Client: My target is a DUF4265 domain-containing protein from Actinomycetes. The site mixes aromatic rings, glycine-rich loops and scattered charges. How can an 84-residue minibinder cover the greasy parts while satisfying the polar ones?

The target: MVLVLMDAVVMTDYGQFTVTQTGMWDGDADRFFAGQVNGWVAAAVPGVVHVVMARRSGGSGVRVELWEREPAPSDWDDVVEVSAAFQDGDAVRWEGWGGMSGGDLALPAGSYRVRVSAQGRDAGNADEFAEGVVDRYLLQFWPASAAPDEVLRTLSENAEYWNGAWGQRQ

The starting binder: RKKYKARALKRLEKRKENMENPTDEEKELLDKMIEIVKKHNKLLEEDKDDPEDDLRISMAANSYYRKLERVTEKKEKEEKEKKQ

The two are predicted to dock like this:
Amino acid sequence: MVLVLMDAVVMTDYGQFTVTQTGMWDGDADRFFAGQVNGWVAAAVPGVVHVVMARRSGGSGVRVELWEREPAPSDWDDVVEVSAAFQDGDAVRWEGWGGMSGGDLALPAGSYRVRVSAQGRDAGNADEFAEGVVDRYLLQFWPASAAPDEVLRTLSENAEYWNGAWGQRQ
Amino acid sequence: RKKYKARALKRLEKRKENMENPTDEEKELLDKMIEIVKKHNKLLEEDKDDPEDDLRISMAANSYYRKLERVTEKKEKEEKEKKQ
Repeated sequence: MVLVLMDAVVMTDYGQFTVTQTGMWDGDADRFFAGQVNGWVAAAVPGVVHVVMARRSGGSGVRVELWEREPAPSDWDDVVEVSAAFQDGDAVRWEGWGGMSGGDLALPAGSYRVRVSAQGRDAGNADEFAEGVVDRYLLQFWPASAAPDEVLRTLSENAEYWNGAWGQRQ
Repeated sequence: RKKYKARALKRLEKRKENMENPTDEEKELLDKMIEIVKKHNKLLEEDKDDPEDDLRISMAANSYYRKLERVTEKKEKEEKEKKQ
């Protein structure tokens, strides 16, 4: 059983999309990526999943799903997995950079594995002023114990670049 | 090669102009965010930006925006509750 928690064109800047429960963070990118091998999905800070999207400005396609168990393997070009946990109390929200967009996610408290898939990262990186949506992201959450992040596939030059720049932070 | 345009600065400056009865804290938080984005725009104009620094700069700026939003939401919620 799958629930679609959001599916929207996310207007953003600086290529950023965040799923978060808290606004009390210092925005330190080095802490967000600490100890991770991937370089475009930061989840080292509790209650945060932060995605570096390839299109810096404009609209990117983003879909967030809640699954009862691990979904079928992704066949998207770029795929990573991280772990995230959310507590009771504050709502979980999604946000583009600087409040260009955002909303609540009906994501229950708990521990999750999160598979983040991306398509069109090189097209999005090449032309932030393209007409329509050219880069797309799928976040799939399912209940699971915390585990180290994992890079499952990297086919775009853009994802390879970010993995080299921000990945391997041990 | 296309250059990143600093759309964020224009939007933030417009928000500053349109603030309704802003507190000193709200003004300070927005000014800090604007200052960071201005520094980034200067790097863009000088062709000295790079993606790693862009990420650090933009995430730091966004932390001030998130603090600003929470302060503003509390103020607006309290005003609505007085009207009920």

Consultant: We can compare swaps against the baseline, meaning the best design so far. All structures and binding effects here come from computation, not measurement.

Client: Binder K2 has no steady contact, R7 touches target S57 and F129, and R66 meets target T22, W25 and E95. Should K2L, R7H and R66V be avoided?

Consultant: Not necessarily; the prediction is neutral, so the baseline stays. L2 reaches target Y161 and W162, H7 keeps F129, and V66 rests on G23 and W25. New packing may offset the lost hydrogen bonds and E95 salt bridge.

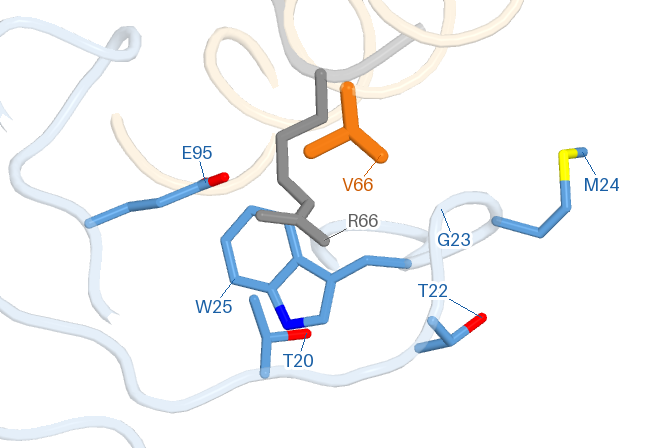
R66V near target W25 and E95, with the old side chain gray, the new one orange and target residues blue. In every panel, a dashed line is a polar contact in that particular model; the text counts only contacts that most of the models share.

Client: In helix 3, A60 bonds backbone to backbone with target G27, and Y65 lies on target G98 and G99. Will A60G, Y65D and R66Y strengthen engagement?

Consultant: No, predicted binding is far weaker, with no reliable placement. Glycine may loosen the helix, and aspartate could repel target E95.

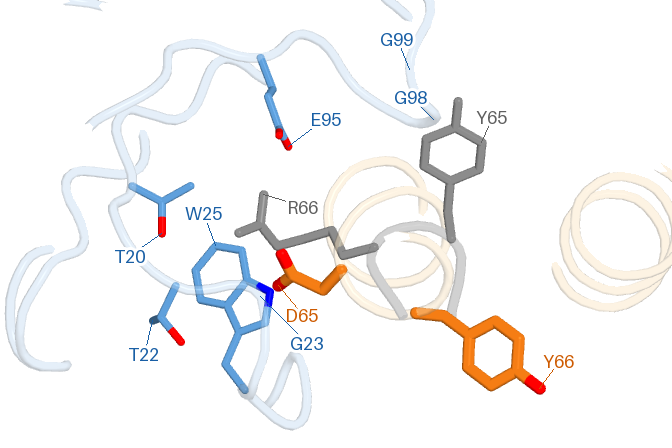
R66Y and Y65D, overlaid on the earlier pose, near target W25, E95 and G98.

Client: Binder K5 touches target F129, R11 meets target G98 and M100, and A61 grazes target W97. Can I order K5E, R11Q and A61G without losing binding?

Consultant: No, binding likely drops. E5 pairs with target R56, but Q11 lacks the hydrogen bond to G98, and binder R7 leaves S57 and F129. Those losses may outweigh the new pair.

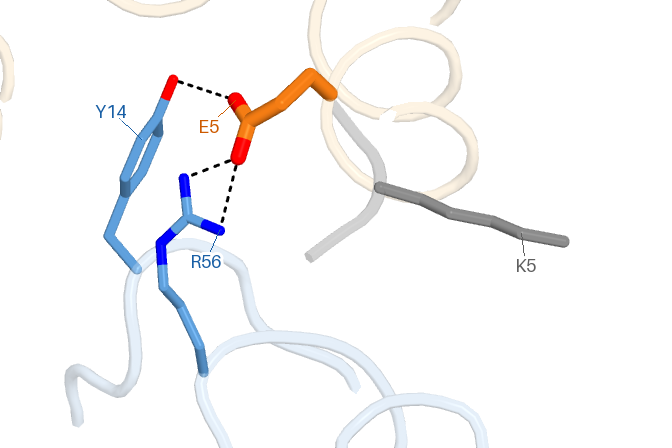
K5E near target Y14 and R56, with the old binder overlaid on the new pose.

Client: Binder Y4 contacts target D13, Y14 and R56, and D54 pairs with that same arginine. Should I avoid Y4M and D54L, together with R11A?

Consultant: Yes, predicted binding falls. M4 rests on target S57, while A11 and L54 hardly reach their partners. New salt bridges elsewhere apparently don't make up for the lost polar contacts.

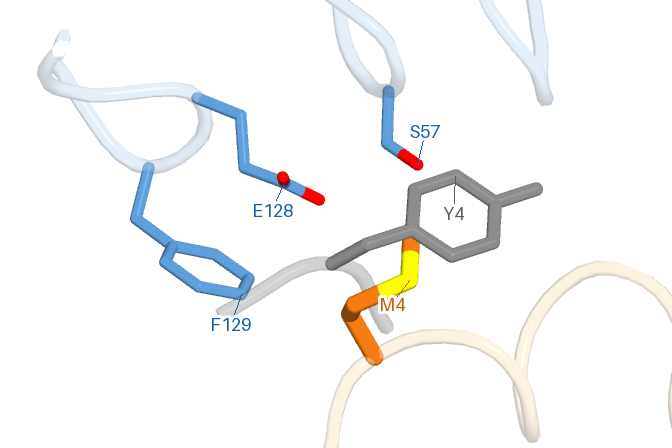
Y4M near target S57, E128 and F129, with the old binder overlaid on the new pose.

Client: Binder L55 nestles against target V52, W162 and W166, and binder R56 pairs with target D30. Will L55V and R56N, plus R7P in helix 1, grip more strongly?

Consultant: No, far less strongly in the prediction, which finds no convincing pose. Valine may underfill the hydrophobic patch, asparagine cannot form a salt bridge, and proline can disrupt a helix.

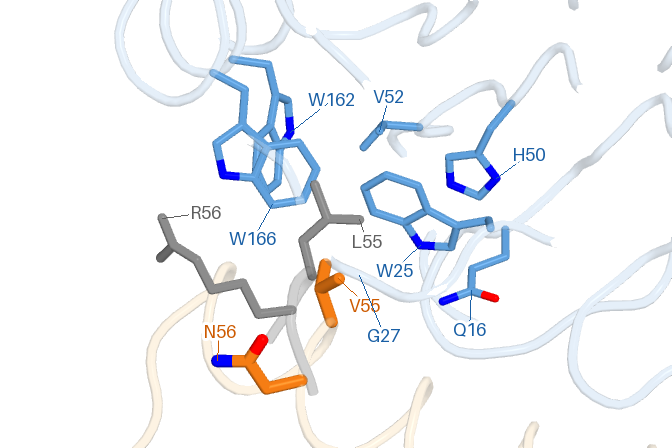
L55V and R56N near target V52, W162 and W166.

Client: Binder E52 touches target A165. Can I safely order E52P with Y4E, R56K and R66V?

Consultant: No, expect a large loss; the binder has no dependable placement. R66V appeared in a neutral trial, so suspicion leans toward the others, such as glutamate replacing the ring that covered target Y14.

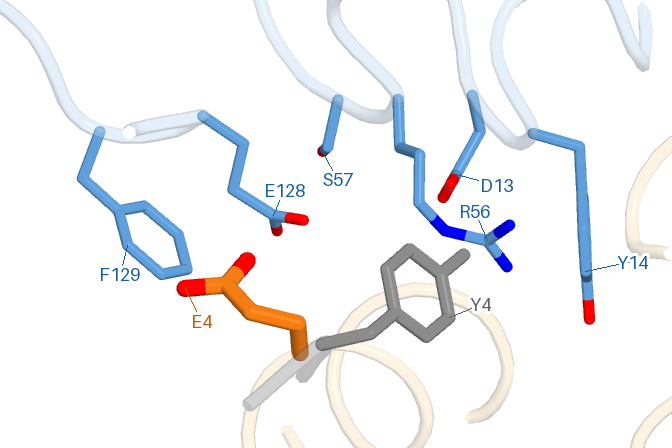
Y4E, overlaid on the earlier pose, near target D13, Y14 and R56.

Client: Binder S58 hydrogen-bonds to target Q16 and W97. Should S58I be avoided, along with R11Y and R56F?

Consultant: Yes, predicted binding collapses and the pose is uncertain. Isoleucine may crowd a small polar site, and phenylalanine cannot pair with target D30. Every trial replacing binder R56 has fared badly, though none changes it alone.

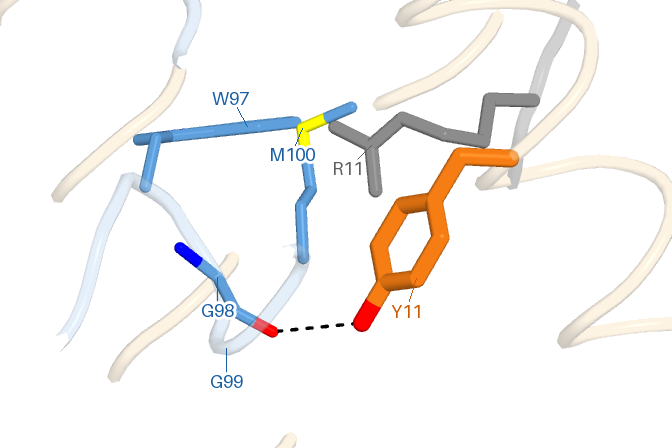
R11Y near target W97, G98, G99 and M100.

Client: Binder S63 sits on target D26. Will S63Y, Y4D, Y65S and R66E engage more strongly?

Consultant: No, less strongly, as modelled. Y63 adds packing on target W25 and S65 bonds to the G98 and G99 backbone. But D4 approaches target E128 and E66 approaches target E95, so repulsion is plausible.

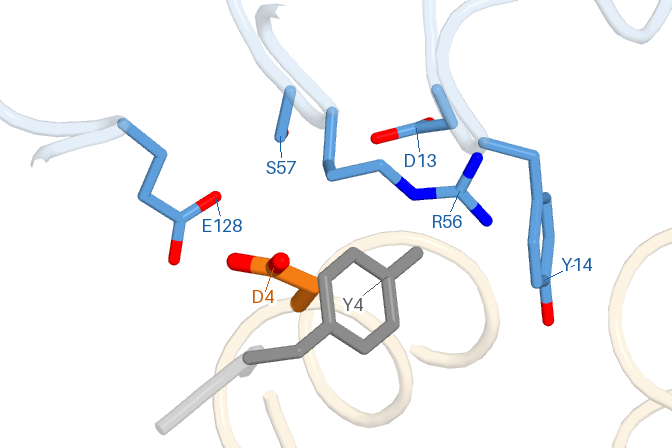
Y4D near target D13, Y14, R56 and E128.

Client: Binder A8 lies against target D13 and W97, and M59 against target G27, A29, F32 and H50. Can I order K5V, A8R, M59N and R66Y without worry?

Consultant: No, binding likely drops sharply, and no trustworthy pose emerges. Arginine may not fit where alanine did, and asparagine is short and polar for methionine's largely nonpolar niche.

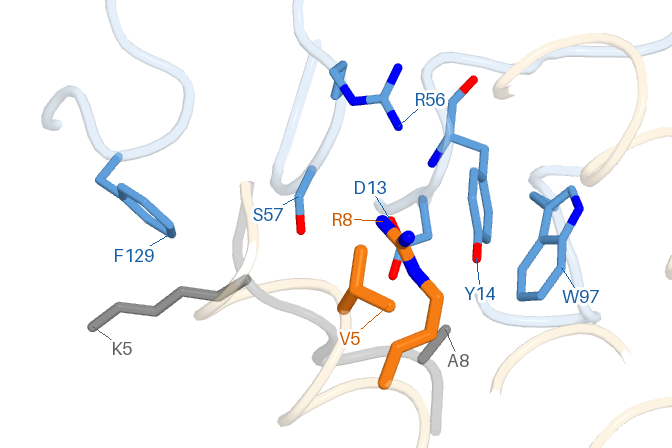
A8R and K5V, overlaid on the earlier pose, near target D13, W97 and F129.

Client: Binder K3 skims target F129, while N62 touches target W97 and bonds to G98. Should I avoid K3V, E52D, D54E and N62V?

Consultant: Not necessarily; predicted binding is about level, and the baseline stands. D52 hydrogen-bonds to target Y161 and W166, E54 keeps the salt bridge, and V3 packs against F129. V62 adds W25 but loses the G98 bond, and binder H40 loses its bond to target Y14. Gains and losses may cancel.

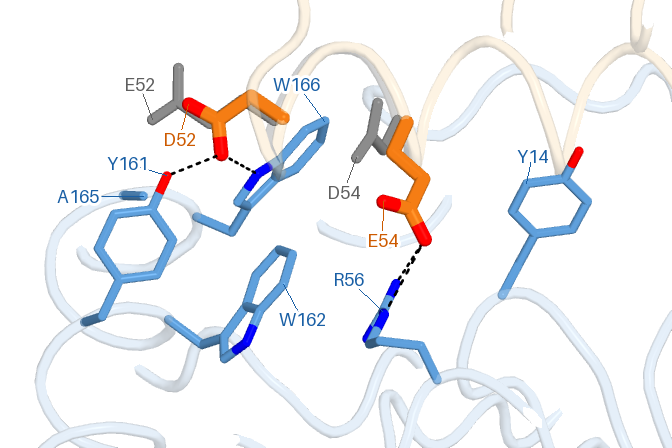
E52D and D54E near target R56, Y161 and W166.

Client: Binder V37, in helix 2, touches target W97, and R70 touches target G23. Will K5R, V37I and R70K tighten the hold?

Consultant: No, it is predicted to weaken. I37 adds target Y14, but K70 scarcely reaches G23. R5 pairs with target D13 while approaching target R56, and binder Y4 leaves Y14, which may cost more than is gained.

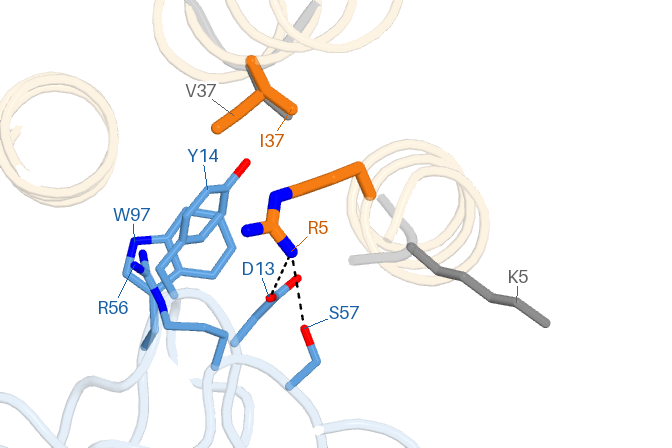
K5R and V37I near target D13, Y14, R56 and W97, with the old binder overlaid on the new pose.

Client: Binder H40 both packs against and bonds to target Y14. Can I order H40L, E52D and N62D without losing binding?

Consultant: Yes, binding should improve, and all three enter the baseline. L40 still covers Y14, D52 bonds to target Y161 and W166, and D62 adds W25 while keeping the G98 bond. E52D also appeared in a neutral trial, so the benefit may depend on the combination.

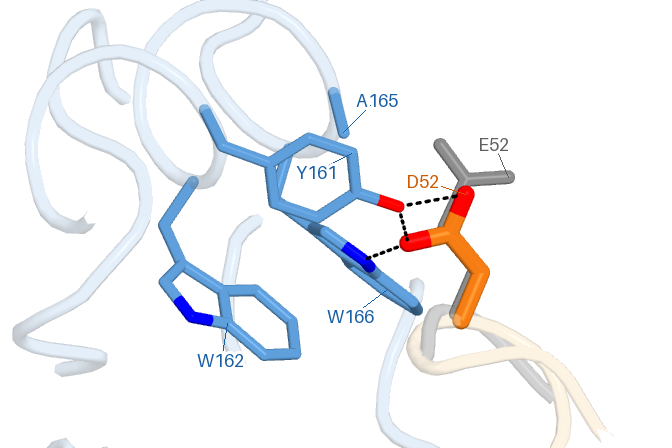
E52D near target Y161, W162, A165 and W166.

Client: Binder K27 makes no stable contact, M33 touches target W97, and D52 has those new bonds. Should K27I, M33F and D52P be avoided?

Consultant: Yes, predicted binding declines. I27 stays off the target and F33 keeps W97. P52 still touches W166, but its side chain cannot hydrogen-bond, the likeliest cost.

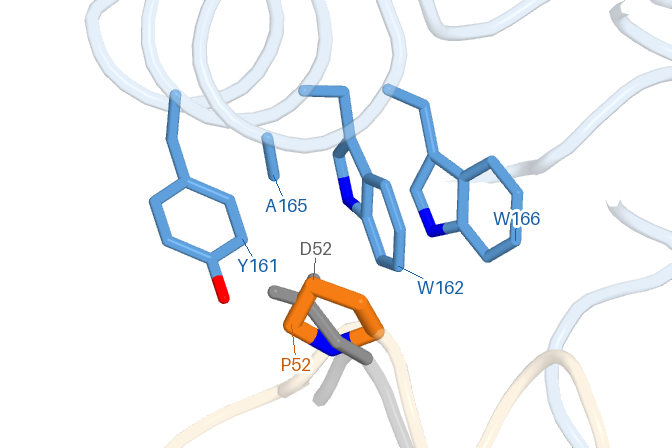
D52P near target Y161 and W166.

Client: Binder Y4 now spans target Y14, R56, S57, E128 and F129. R11 meets target D13, G98 and M100, L12 brushes W97, and Y65 covers G98 and G99. Will Y4M, R11K, L12Y and Y65R engage more strongly?

Consultant: Yes, more strongly by prediction, and all four join the baseline. M4's backbone bonds to target R56 and E128, K11 bonds to G99, Y12 to G98, and R65 pairs with E95. Satisfying the loop's exposed backbone and that acid probably helps. Y4M also featured in a weaker design, so it earns no separate credit.

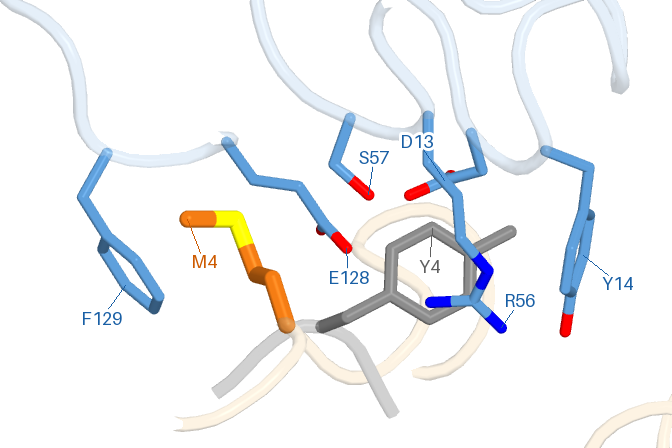
Y4M near target R56, S57, E128 and F129.

Client: Binder L44 grazes target R56, P51 rests on target Y161 and W162, A61 skims W97, and R66 holds W25 and E95. Can I safely order L44F, P51K, A61G and R66N?

Consultant: No, expect much weaker binding. F44 adds little, K51 gains a bond to target N125, and G61 loses contact. N66 shifts to G23 and binder M4 loses its backbone bonds. A less stable helix 3 may contribute, but the contacts don't fully explain so large a drop.

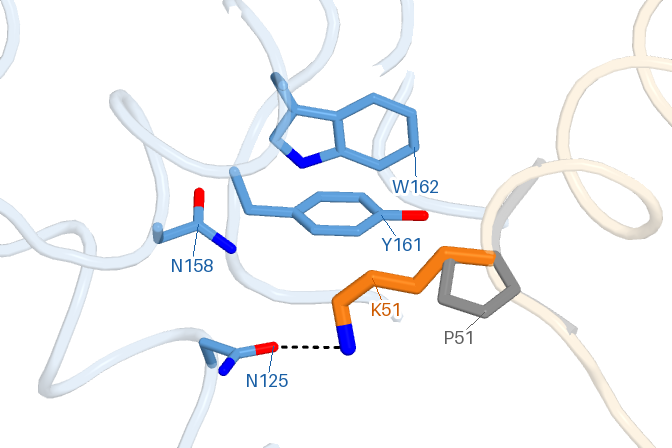
P51K near target N125, Y161 and W162.

Client: Which design comes out best?

Consultant: The one carrying Y4M, R11K, L12Y, H40L, E52D, N62D and Y65R. It has a confidently modelled interface and is predicted to bind far better than the start.

Its sequence: RKKMKARALKKYEKRKENMENPTDEEKELLDKMIEIVKKLNKLLEEDKDDPDDDLRISMAADSYRRKLERVTEKKEKEEKEKKQ

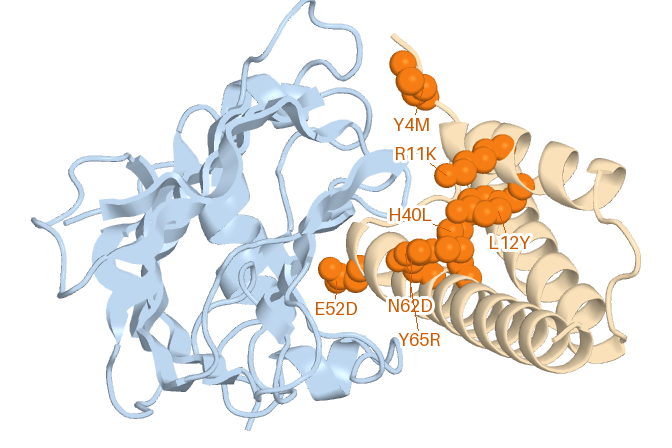
The final complex, with the target pale blue, the binder pale orange and changed side chains as orange spheres.

Client: So what does this target want?

Consultant: The predictions favor binder helix 3 as the anchor, with hydrophobic L55 against the target's tryptophans, M59 near target F32, and small, polar S58 beside target Q16. They favor binder D52 bonding to target Y161 and W166, and matched charges: binder D54 with target R56, binder R56 with target D30, and binder R65 and R66 with target E95, although position 66 tolerated valine in one combination.

Around that core, they favor nonpolar binder residues at 33, 37 and 40 over target W97 and Y14, and hydrogen-bonding ones at 11, 12 and 62 along the target's G98–G99 backbone. They disfavor acids at binder 4, 65 and 66, proline at 7 or 52, glycine at 60 or 61, and replacing 55, 56, 58 or 59. Every swap came in a group, so these preferences remain inferences.